User: Which surface of this bacterial VapC family toxin, from a type II toxin-antitoxin system, does my 90-residue minibinder cover?

Target: MDSAVVLDSFAIIAHLEGEERGAKVTALLRRAQSGKLTAYMSVINLGEVYYITARERGGEKAEETLLLLRQLPIKIINADMELTVSAAIFKAKHPIAYADCFAAALSKSKGIPLVTGHPEFKRLEDEVKIMWI

Starting binder: NSLFDDDDDDDDEEFDELVKEILLKNLKEVYPDVTSEVVDKFYKRFRGVLRRVMRREMKEAKKKGEKLDELDIDNLVAIIRLFKRFLKSN

Backbone model:
């Protein structure tokens, strides 16, 4: 039974938009709200949620989404030098987006699973425990 | 349905008016000429998220034995960013 998880932008967007595959994320966030689980997210992936929302739905919606995300029971983790170098090592080894490398690096640094449905993470399954949605 | 249940307040007109009063006070720090009419329109457009913020802020103030007056700076900055966008579209 996992006591902590990392959520990437894919997971958060699935939850916020009410997608069927977001139901697992919703359940995890309920556990986090009650103190039974700790949910983490890289600040880089938060920025990803913002710019995807801004591009697809406009700046007003992006600001509303940021305000809402701040109310979720998620610990936002800043990118220090150590995390950034870890993400860069993933980027150097794998053909995946840099932002995804930060989610992977955070998951690895804390020794906890990454919650995602982004298929590019199949390339990382031998290095990072993935909780697929 | 919603992951984050609001407190028992769906029809609480007094709470709505309290939220708007707090918003007006805090927004005047940045927009001194803002009116209650503009704040009312802003609140109606973003009622759900603004009520959620205010419930959490009031819960934290209550833990300190205080009435909510000034918002947490990070929440206020986020509200100001949203308000700026709202003004451009209205």
């Amino acid at each position: 039974m996992d006591s902590a998880v990392v959520l990437d932008s894919f997971a958060i967007i699935a939850h916020l938009e009410g997608e069927e595959r977001g139901a697992k994320v919703t359940a995890l966030l309920r556990r986090a709200q009650s103190g039974k689980l700790t949910a983490y997210m890289s600040v880089i992936n938060l920025g990803e949620v913002y710019y995807i929302t801004a591009r697809e739905r406009g700046g007003e919606k992006a600001e509303e989404t940021l305000l809402l995300l701040r109310q979720l029971p998620i610990k936002i983790i800043n990118a220090d030098m150590e995390l950034t170098v870890s993400a860069a090592i993933f980027k150097a080894k794998h053909p995946i987006a840099y932002a995804d490398c930060f989610a992977a690096a955070l998951s690895k640094s804390k020794g906890i699973p990454l919650v995602t449905g982004h298929p590019e993470f199949k390339r990382l399954e031998d290095e990072v425990k993935i909780m697929w949605i | 349905n919603s992951l984050f249940d609001d407190d028992d307040d769906d029809d609480d007109e007094e709470f709505d008016e309290l939220v708007k009063e707090i918003l007006l006070k805090n927004l005047k720090e940045v927009y001194p000429d803002v009116t209650s009419e503009v704040v009312d329109k802003f609140y109606k457009r973003f009622r759900g998220v603004l009520r959620r913020v205010m419930r959490r802020e009031m819960k934290e103030a209550k833990k300190k034995g205080e009435k909510l007056d000034e918002l947490d700076i990070d929440n206020l900055v986020a509200i100001i960013r949203l308000f700026k966008r709202f003004l451009k579209s209205n």

Expert: Mainly a target helix bearing acidic Glu60, Glu63 and Glu64, hydrophobic Leu67 and Leu68, then Arg70 and Gln71. The binder's second and third helices lie against it, while its N-terminal loop reaches a patch around the target's Leu29. All structures and outcomes here are computed rather than measured, and may be mistaken.

User: What does V49I do to binding?

Expert: Nothing, by prediction, so the starting sequence remains the working design. On the binder's second helix, valine and the slightly larger isoleucine both rest against the target's Leu67 and Leu68. Binder Asp74 gains a salt bridge to target Arg70, without evident benefit.

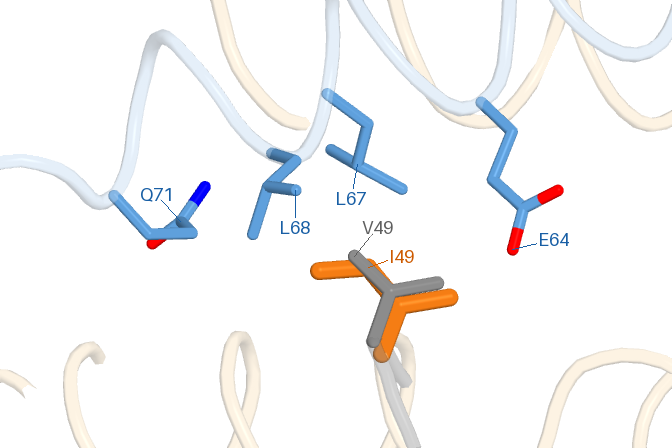
V49I near target Leu67 and Leu68, with the old side chain gray, the new one orange and target residues blue. Here and below, any dashes link polar atoms that lie close in one sampled model; the text follows the consensus of the predictions, so the two can differ.

User: Following L3S and F46D, how does the binder compare with the working design?

Expert: It is predicted to bind far worse, with no reliable placement. Loop residue Leu3 had touched target His15, Leu29 and Arg30, and second-helix Phe46 lay against target Glu60 and Glu64. Those glutamates may repel aspartate, but this trial cannot separate the mutations.

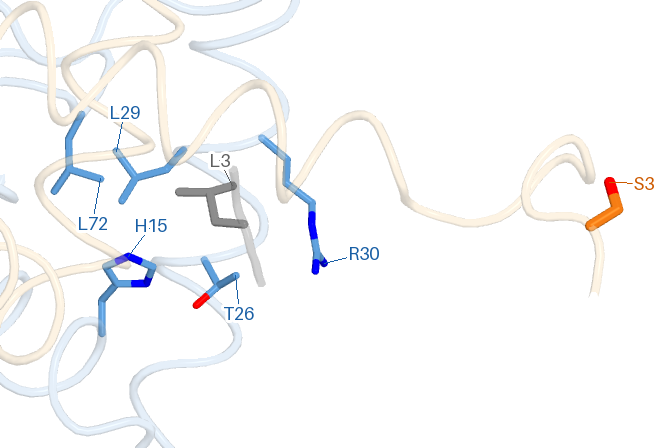
L3S overlaid on the earlier pose, near target His15, Leu29 and Arg30.

User: Does the variant with L3V and N75S hold on more tightly?

Expert: Seemingly not; its predicted grip loosens. Val3 keeps target Leu29 but trades His15 and Arg30 for Leu72 and Pro73. On the third helix, Ser75 lacks asparagine's hydrogen bonds to target Arg70 and Gln71, and binder Asp72 loses its salt bridge to Arg70. Either mutation could be responsible.

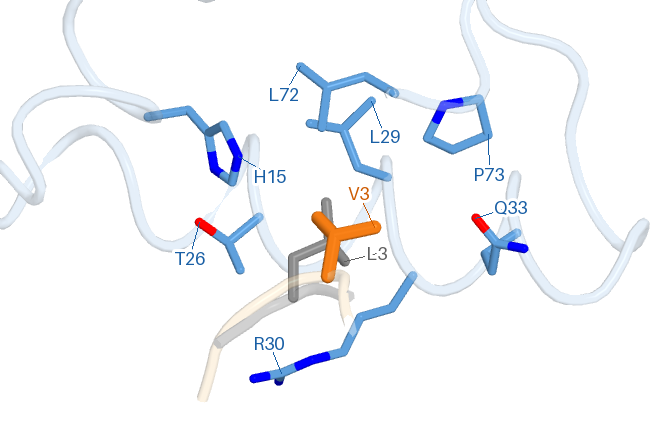
L3V near target Leu29, Leu72 and Pro73.

User: Briefly, what comes of R45N with V53Y?

Expert: A large predicted decline, leaving no dependable pose. On the second helix, Arg45 had paired with target Glu60, and Val53 nestled against target Leu67 and Gln71. Lost charge, added bulk or both may be to blame.

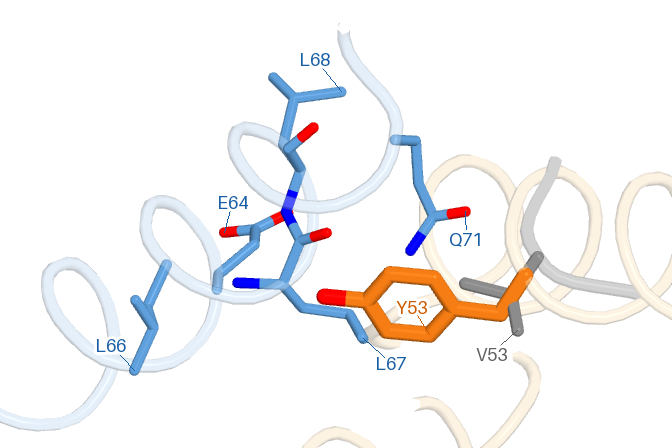
V53Y overlaid on the earlier pose, near target Leu67 and Gln71.

User: How does L3A with F46H compare?

Expert: It is predicted to bind better and becomes the working design. His46 keeps phenylalanine's contact with target Glu60 and Glu64 and adds hydrogen bonds to both, plausibly suiting this acidic patch. Ala3 only grazes target Thr26 and Arg30, while binder Phe4 takes up Leu29 and Arg30. Binder Leu82 also reaches Glu60, though binder Arg81 loses its hydrogen bond to target Tyr50. Neither mutation can claim the credit alone.

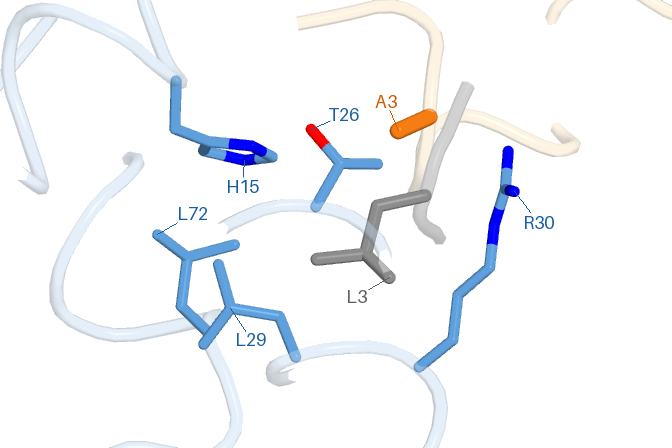
L3A near target Thr26, Leu29 and Arg30.

User: Does R56N tighten the hold?

Expert: Seemingly yes, by prediction, and it is carried forward. On the second helix, Arg56 hydrogen-bonded to target Gln71 and to the backbone of Arg70 and Gln71. Asn56 keeps just a bond to Gln71. The contacts don't explain the gain, though a shorter side chain may cost less to immobilize.

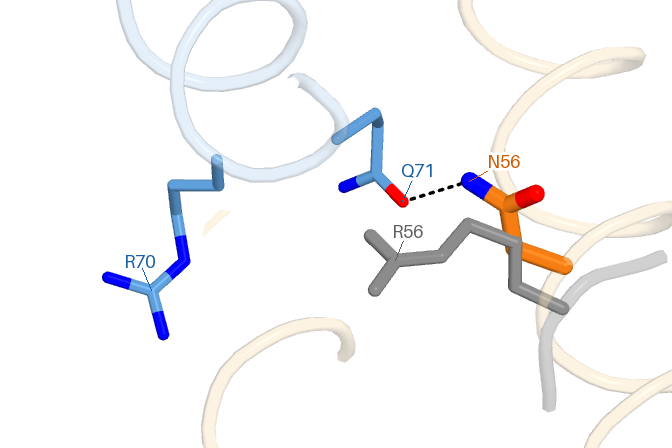
R56N near target Arg70 and Gln71.

User: What is the consequence of D74Y with N75D?

Expert: A predicted decline. On the third helix, Asp74 leaned on target Arg70, which tyrosine scarcely reaches. Asp75 retains asparagine's hydrogen bond to target Gln71 and adds a salt bridge to Arg70.

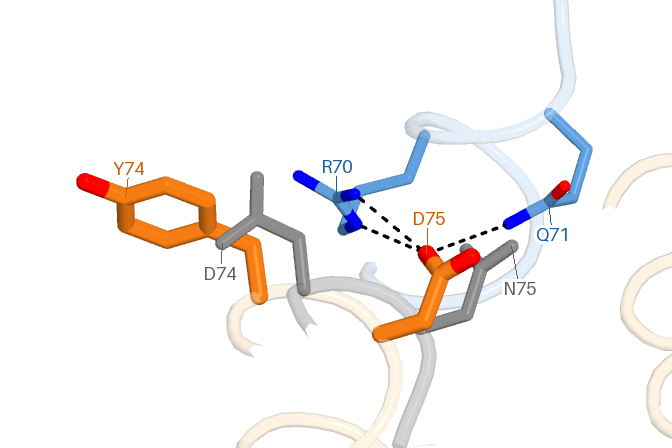
D74Y and N75D near target Arg70 and Gln71.

User: How does N75D alone compare with the working design?

Expert: It binds worse in the prediction, despite the same new salt bridge and retained hydrogen bond. This mutation could therefore account for the previous decline. Perhaps stripping water from the charged aspartate costs more than the pairing repays.

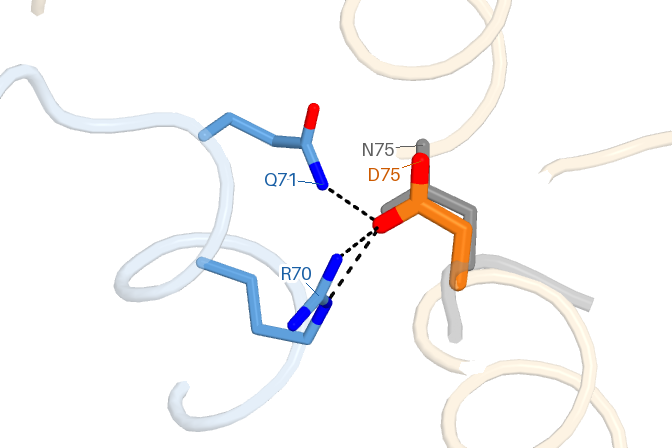
N75D near target Arg70 and Gln71.

User: Does the R45K variant grip more firmly?

Expert: Seemingly not; its modelled grip stays similar, and Arg45 stays. Lysine preserves the salt bridge to target Glu60 and also lies against that residue, suggesting that either positive side chain serves.

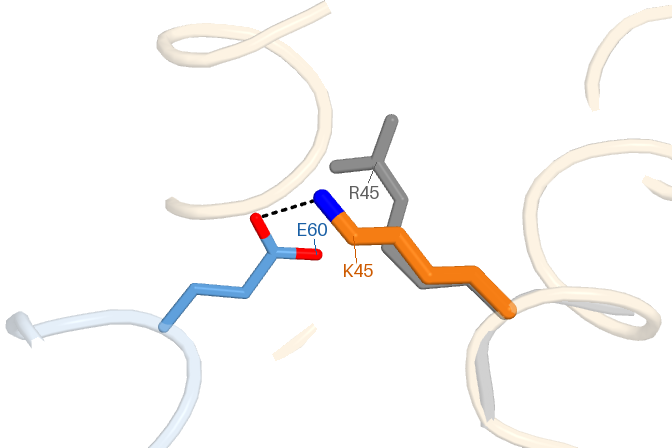
R45K near target Glu60.

User: What effect does S36A have?

Expert: None is predicted, so it is not kept. Neither serine nor alanine at this second-helix position makes lasting contact with the target.

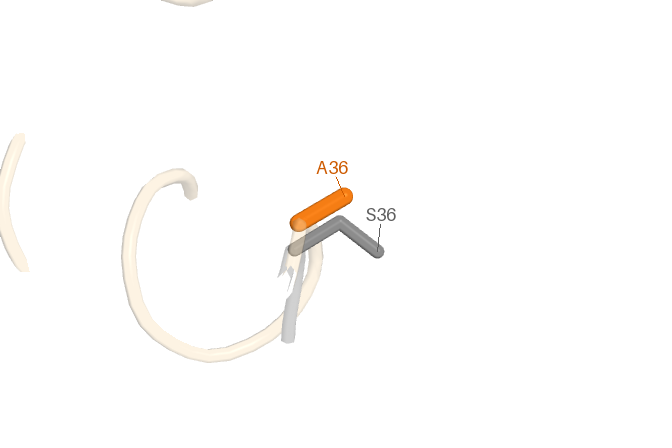
S36A, with no target residue close enough to draw.

User: Where do V53W and N75Q leave the binder?

Expert: Far below the working design in predicted binding, with no trustworthy pose. Val53 had fitted against target Leu67 and Gln71, and Asn75 hydrogen-bonded to Gln71. Both replacements are larger, so either might crowd that area.

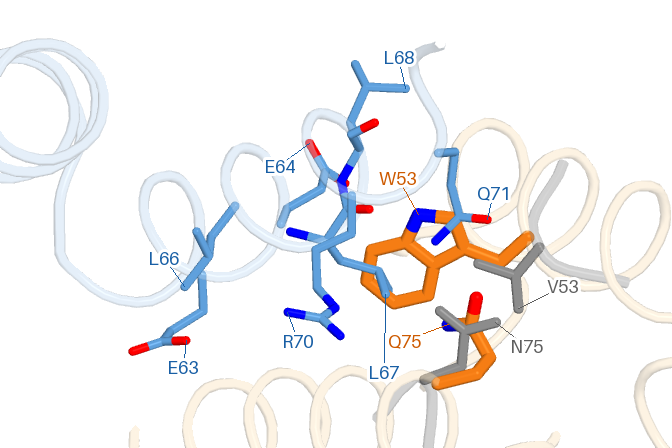
V53W and N75Q overlaid on the earlier pose, near target Leu67, Arg70 and Gln71.

User: Does N1S strengthen the hold?

Expert: Apparently not; the computed hold is similar, and Asn1 remains. At the binder's tip, it only brushes target Leu16, and serine makes no stable contact, so there seems little to lose.

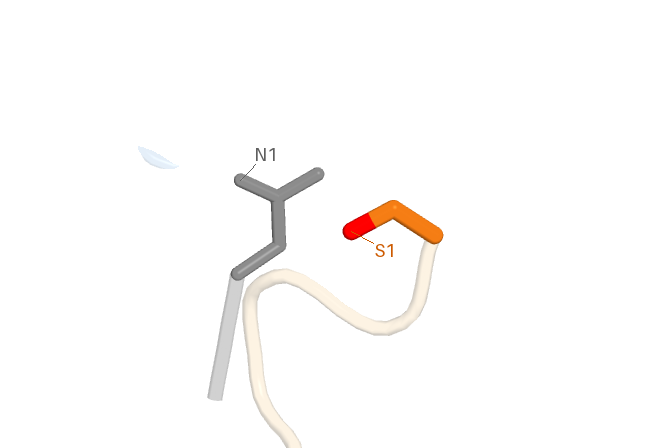
N1S, with the old binder overlaid on the new pose and no target residue close enough to draw.

User: In short, what follows from V53Y with R81I?

Expert: A steep predicted decline, without a credible placement. Isoleucine cannot reproduce third-helix Arg81's salt bridge to target Glu63, and tyrosine may not fit valine's space beside target Leu67. Every trial so far with an aromatic at binder position 53 fares badly, though always alongside another mutation.

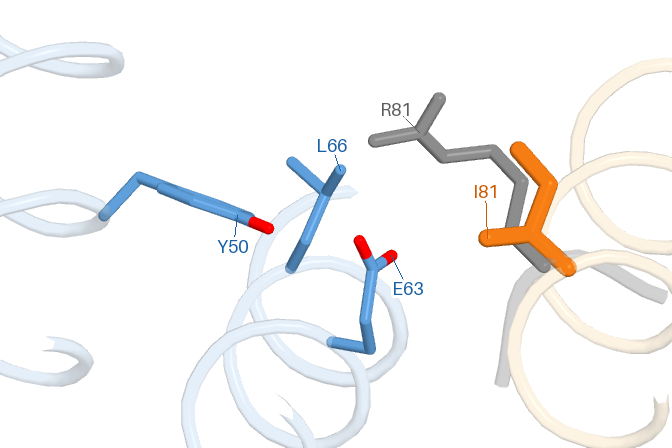
R81I near target Tyr50, Glu63 and Leu66.

User: How does the binder compare after F4I and A78E?

Expert: It is expected to bind far worse. Phe4 touched target His15, Leu29, Arg30 and Pro73, whereas isoleucine reaches only Leu72 and Pro73, and binder Ala3 settles against target Thr26. On the third helix, Ala78 sat against target Leu67. Glutamate instead meets Leu66 and forms a salt bridge with Arg70, but lies near the target's Glu63. Charge repulsion and lost packing may both contribute.

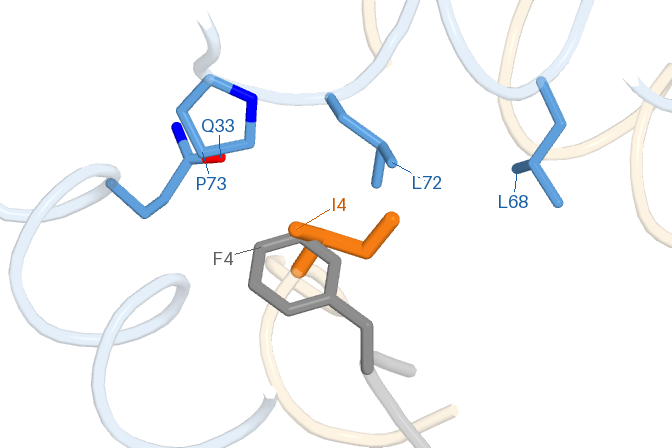
F4I, with the old binder overlaid on the new pose, near target Leu72 and Pro73.

User: Do N56D and N75Y give a tighter grip?

Expert: Seemingly not; the predicted grip loosens greatly. Both asparagines' hydrogen bonds to target Gln71 vanish, with Asp56 hardly reaching it and Tyr75 resting on target Leu67. Binder Arg52, Val53 and Asp74 also lose contact with target Leu68, Gln71 and Arg70, respectively, suggesting wider disruption.

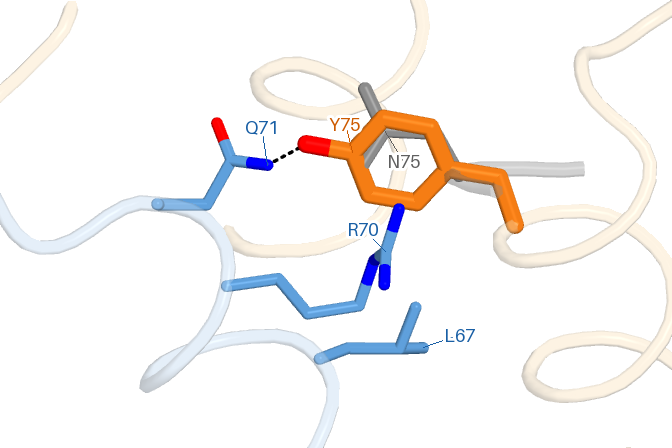
N75Y near target Leu67, Arg70 and Gln71.

User: What does V49M do to binding?

Expert: It brings a large predicted decline. Methionine touches the same target residues as valine, Glu64, Leu67 and Leu68, so the contacts offer no explanation. Since isoleucine is tolerated, the site may prefer a compact, beta-branched side chain to a long, flexible one.

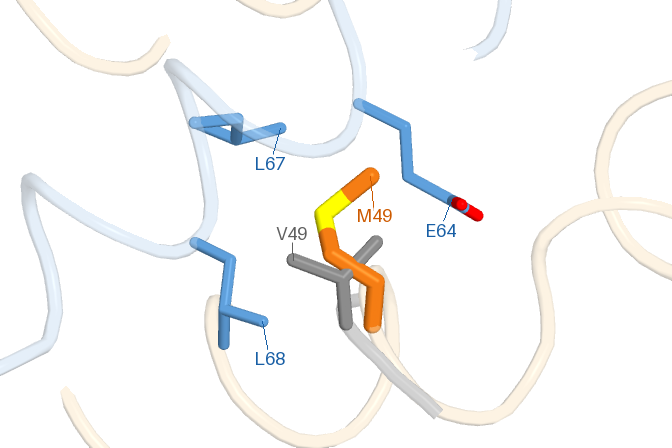
V49M near target Glu64, Leu67 and Leu68.

User: How does F4L compare with the working design?

Expert: It is predicted to bind comparably, and Phe4 stays. Leucine gives up the ring's contacts with target His15, Leu29, Arg30 and Pro73 and finds no steady replacements. This suggests that those contacts contribute little, and casts suspicion on A78E in the earlier pair, without proving it responsible.

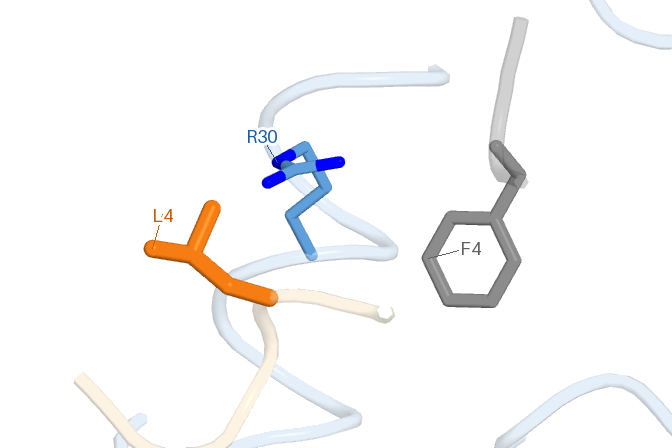
F4L, with the old binder overlaid on the new pose, near target Arg30.

User: Does S36A with D74E hold on more tightly?

Expert: Seemingly not; the computed grip stays similar, so neither is adopted. Ala36 still has no stable target contact. Glu74 keeps aspartate's contact with target Arg70 and adds a salt bridge, to no apparent advantage.

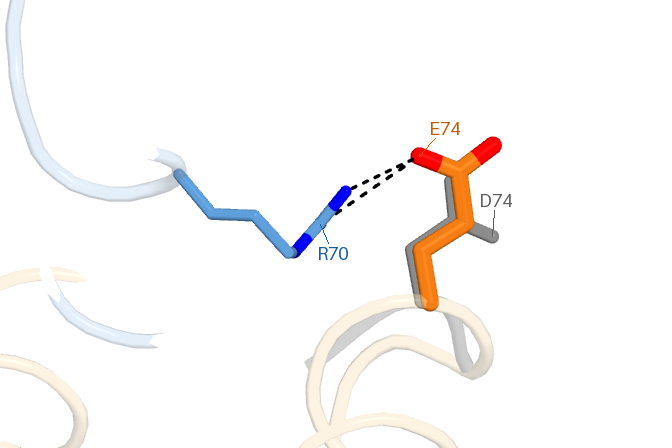
D74E near target Arg70.

User: Which design is best overall?

Expert: The one carrying L3A, F46H and R56N. It is predicted to bind far better than the start, with a confidently modelled interface.

Final binder: NSAFDDDDDDDDEEFDELVKEILLKNLKEVYPDVTSEVVDKFYKRHRGVLRRVMRNEMKEAKKKGEKLDELDIDNLVAIIRLFKRFLKSN

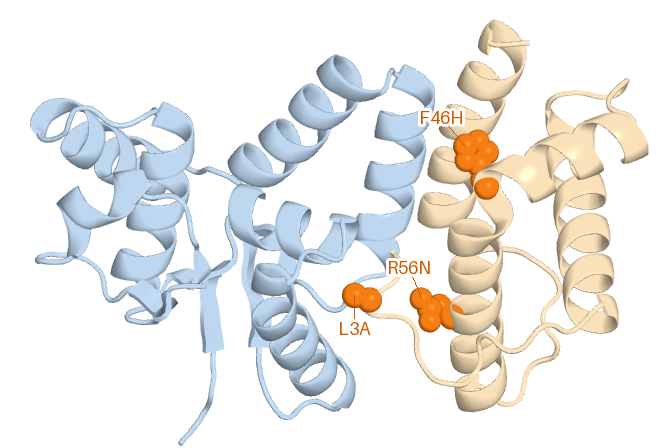
The whole final complex, with the target pale blue, the binder pale orange and the side chains changed by L3A, F46H and R56N as orange spheres.

User: What does this target want from a binder?

Expert: The predictions favor compact hydrophobic side chains around the target's Leu67, supplied by binder Val49, Val53, Ala78 and Ile79. Facing the target's Glu60, Glu63 and Glu64, they favor positive charges and hydrogen-bond donors: arginine or lysine at binder position 45, His46, Arg81 and Ser89, with packing from Leu82, Arg85 and Phe86. At the target's Gln71, they favor the short, neutral amides of binder Asn56 and Asn75.

They argue against methionine at binder position 49 and aspartate at 75. Aromatics at 53 and acids at 46 or 78 also look risky, though that evidence comes only from paired mutations. No variant that adds a salt bridge to the target's Arg70 improves predicted binding, so an extra contact alone is a poor reason to keep a mutation.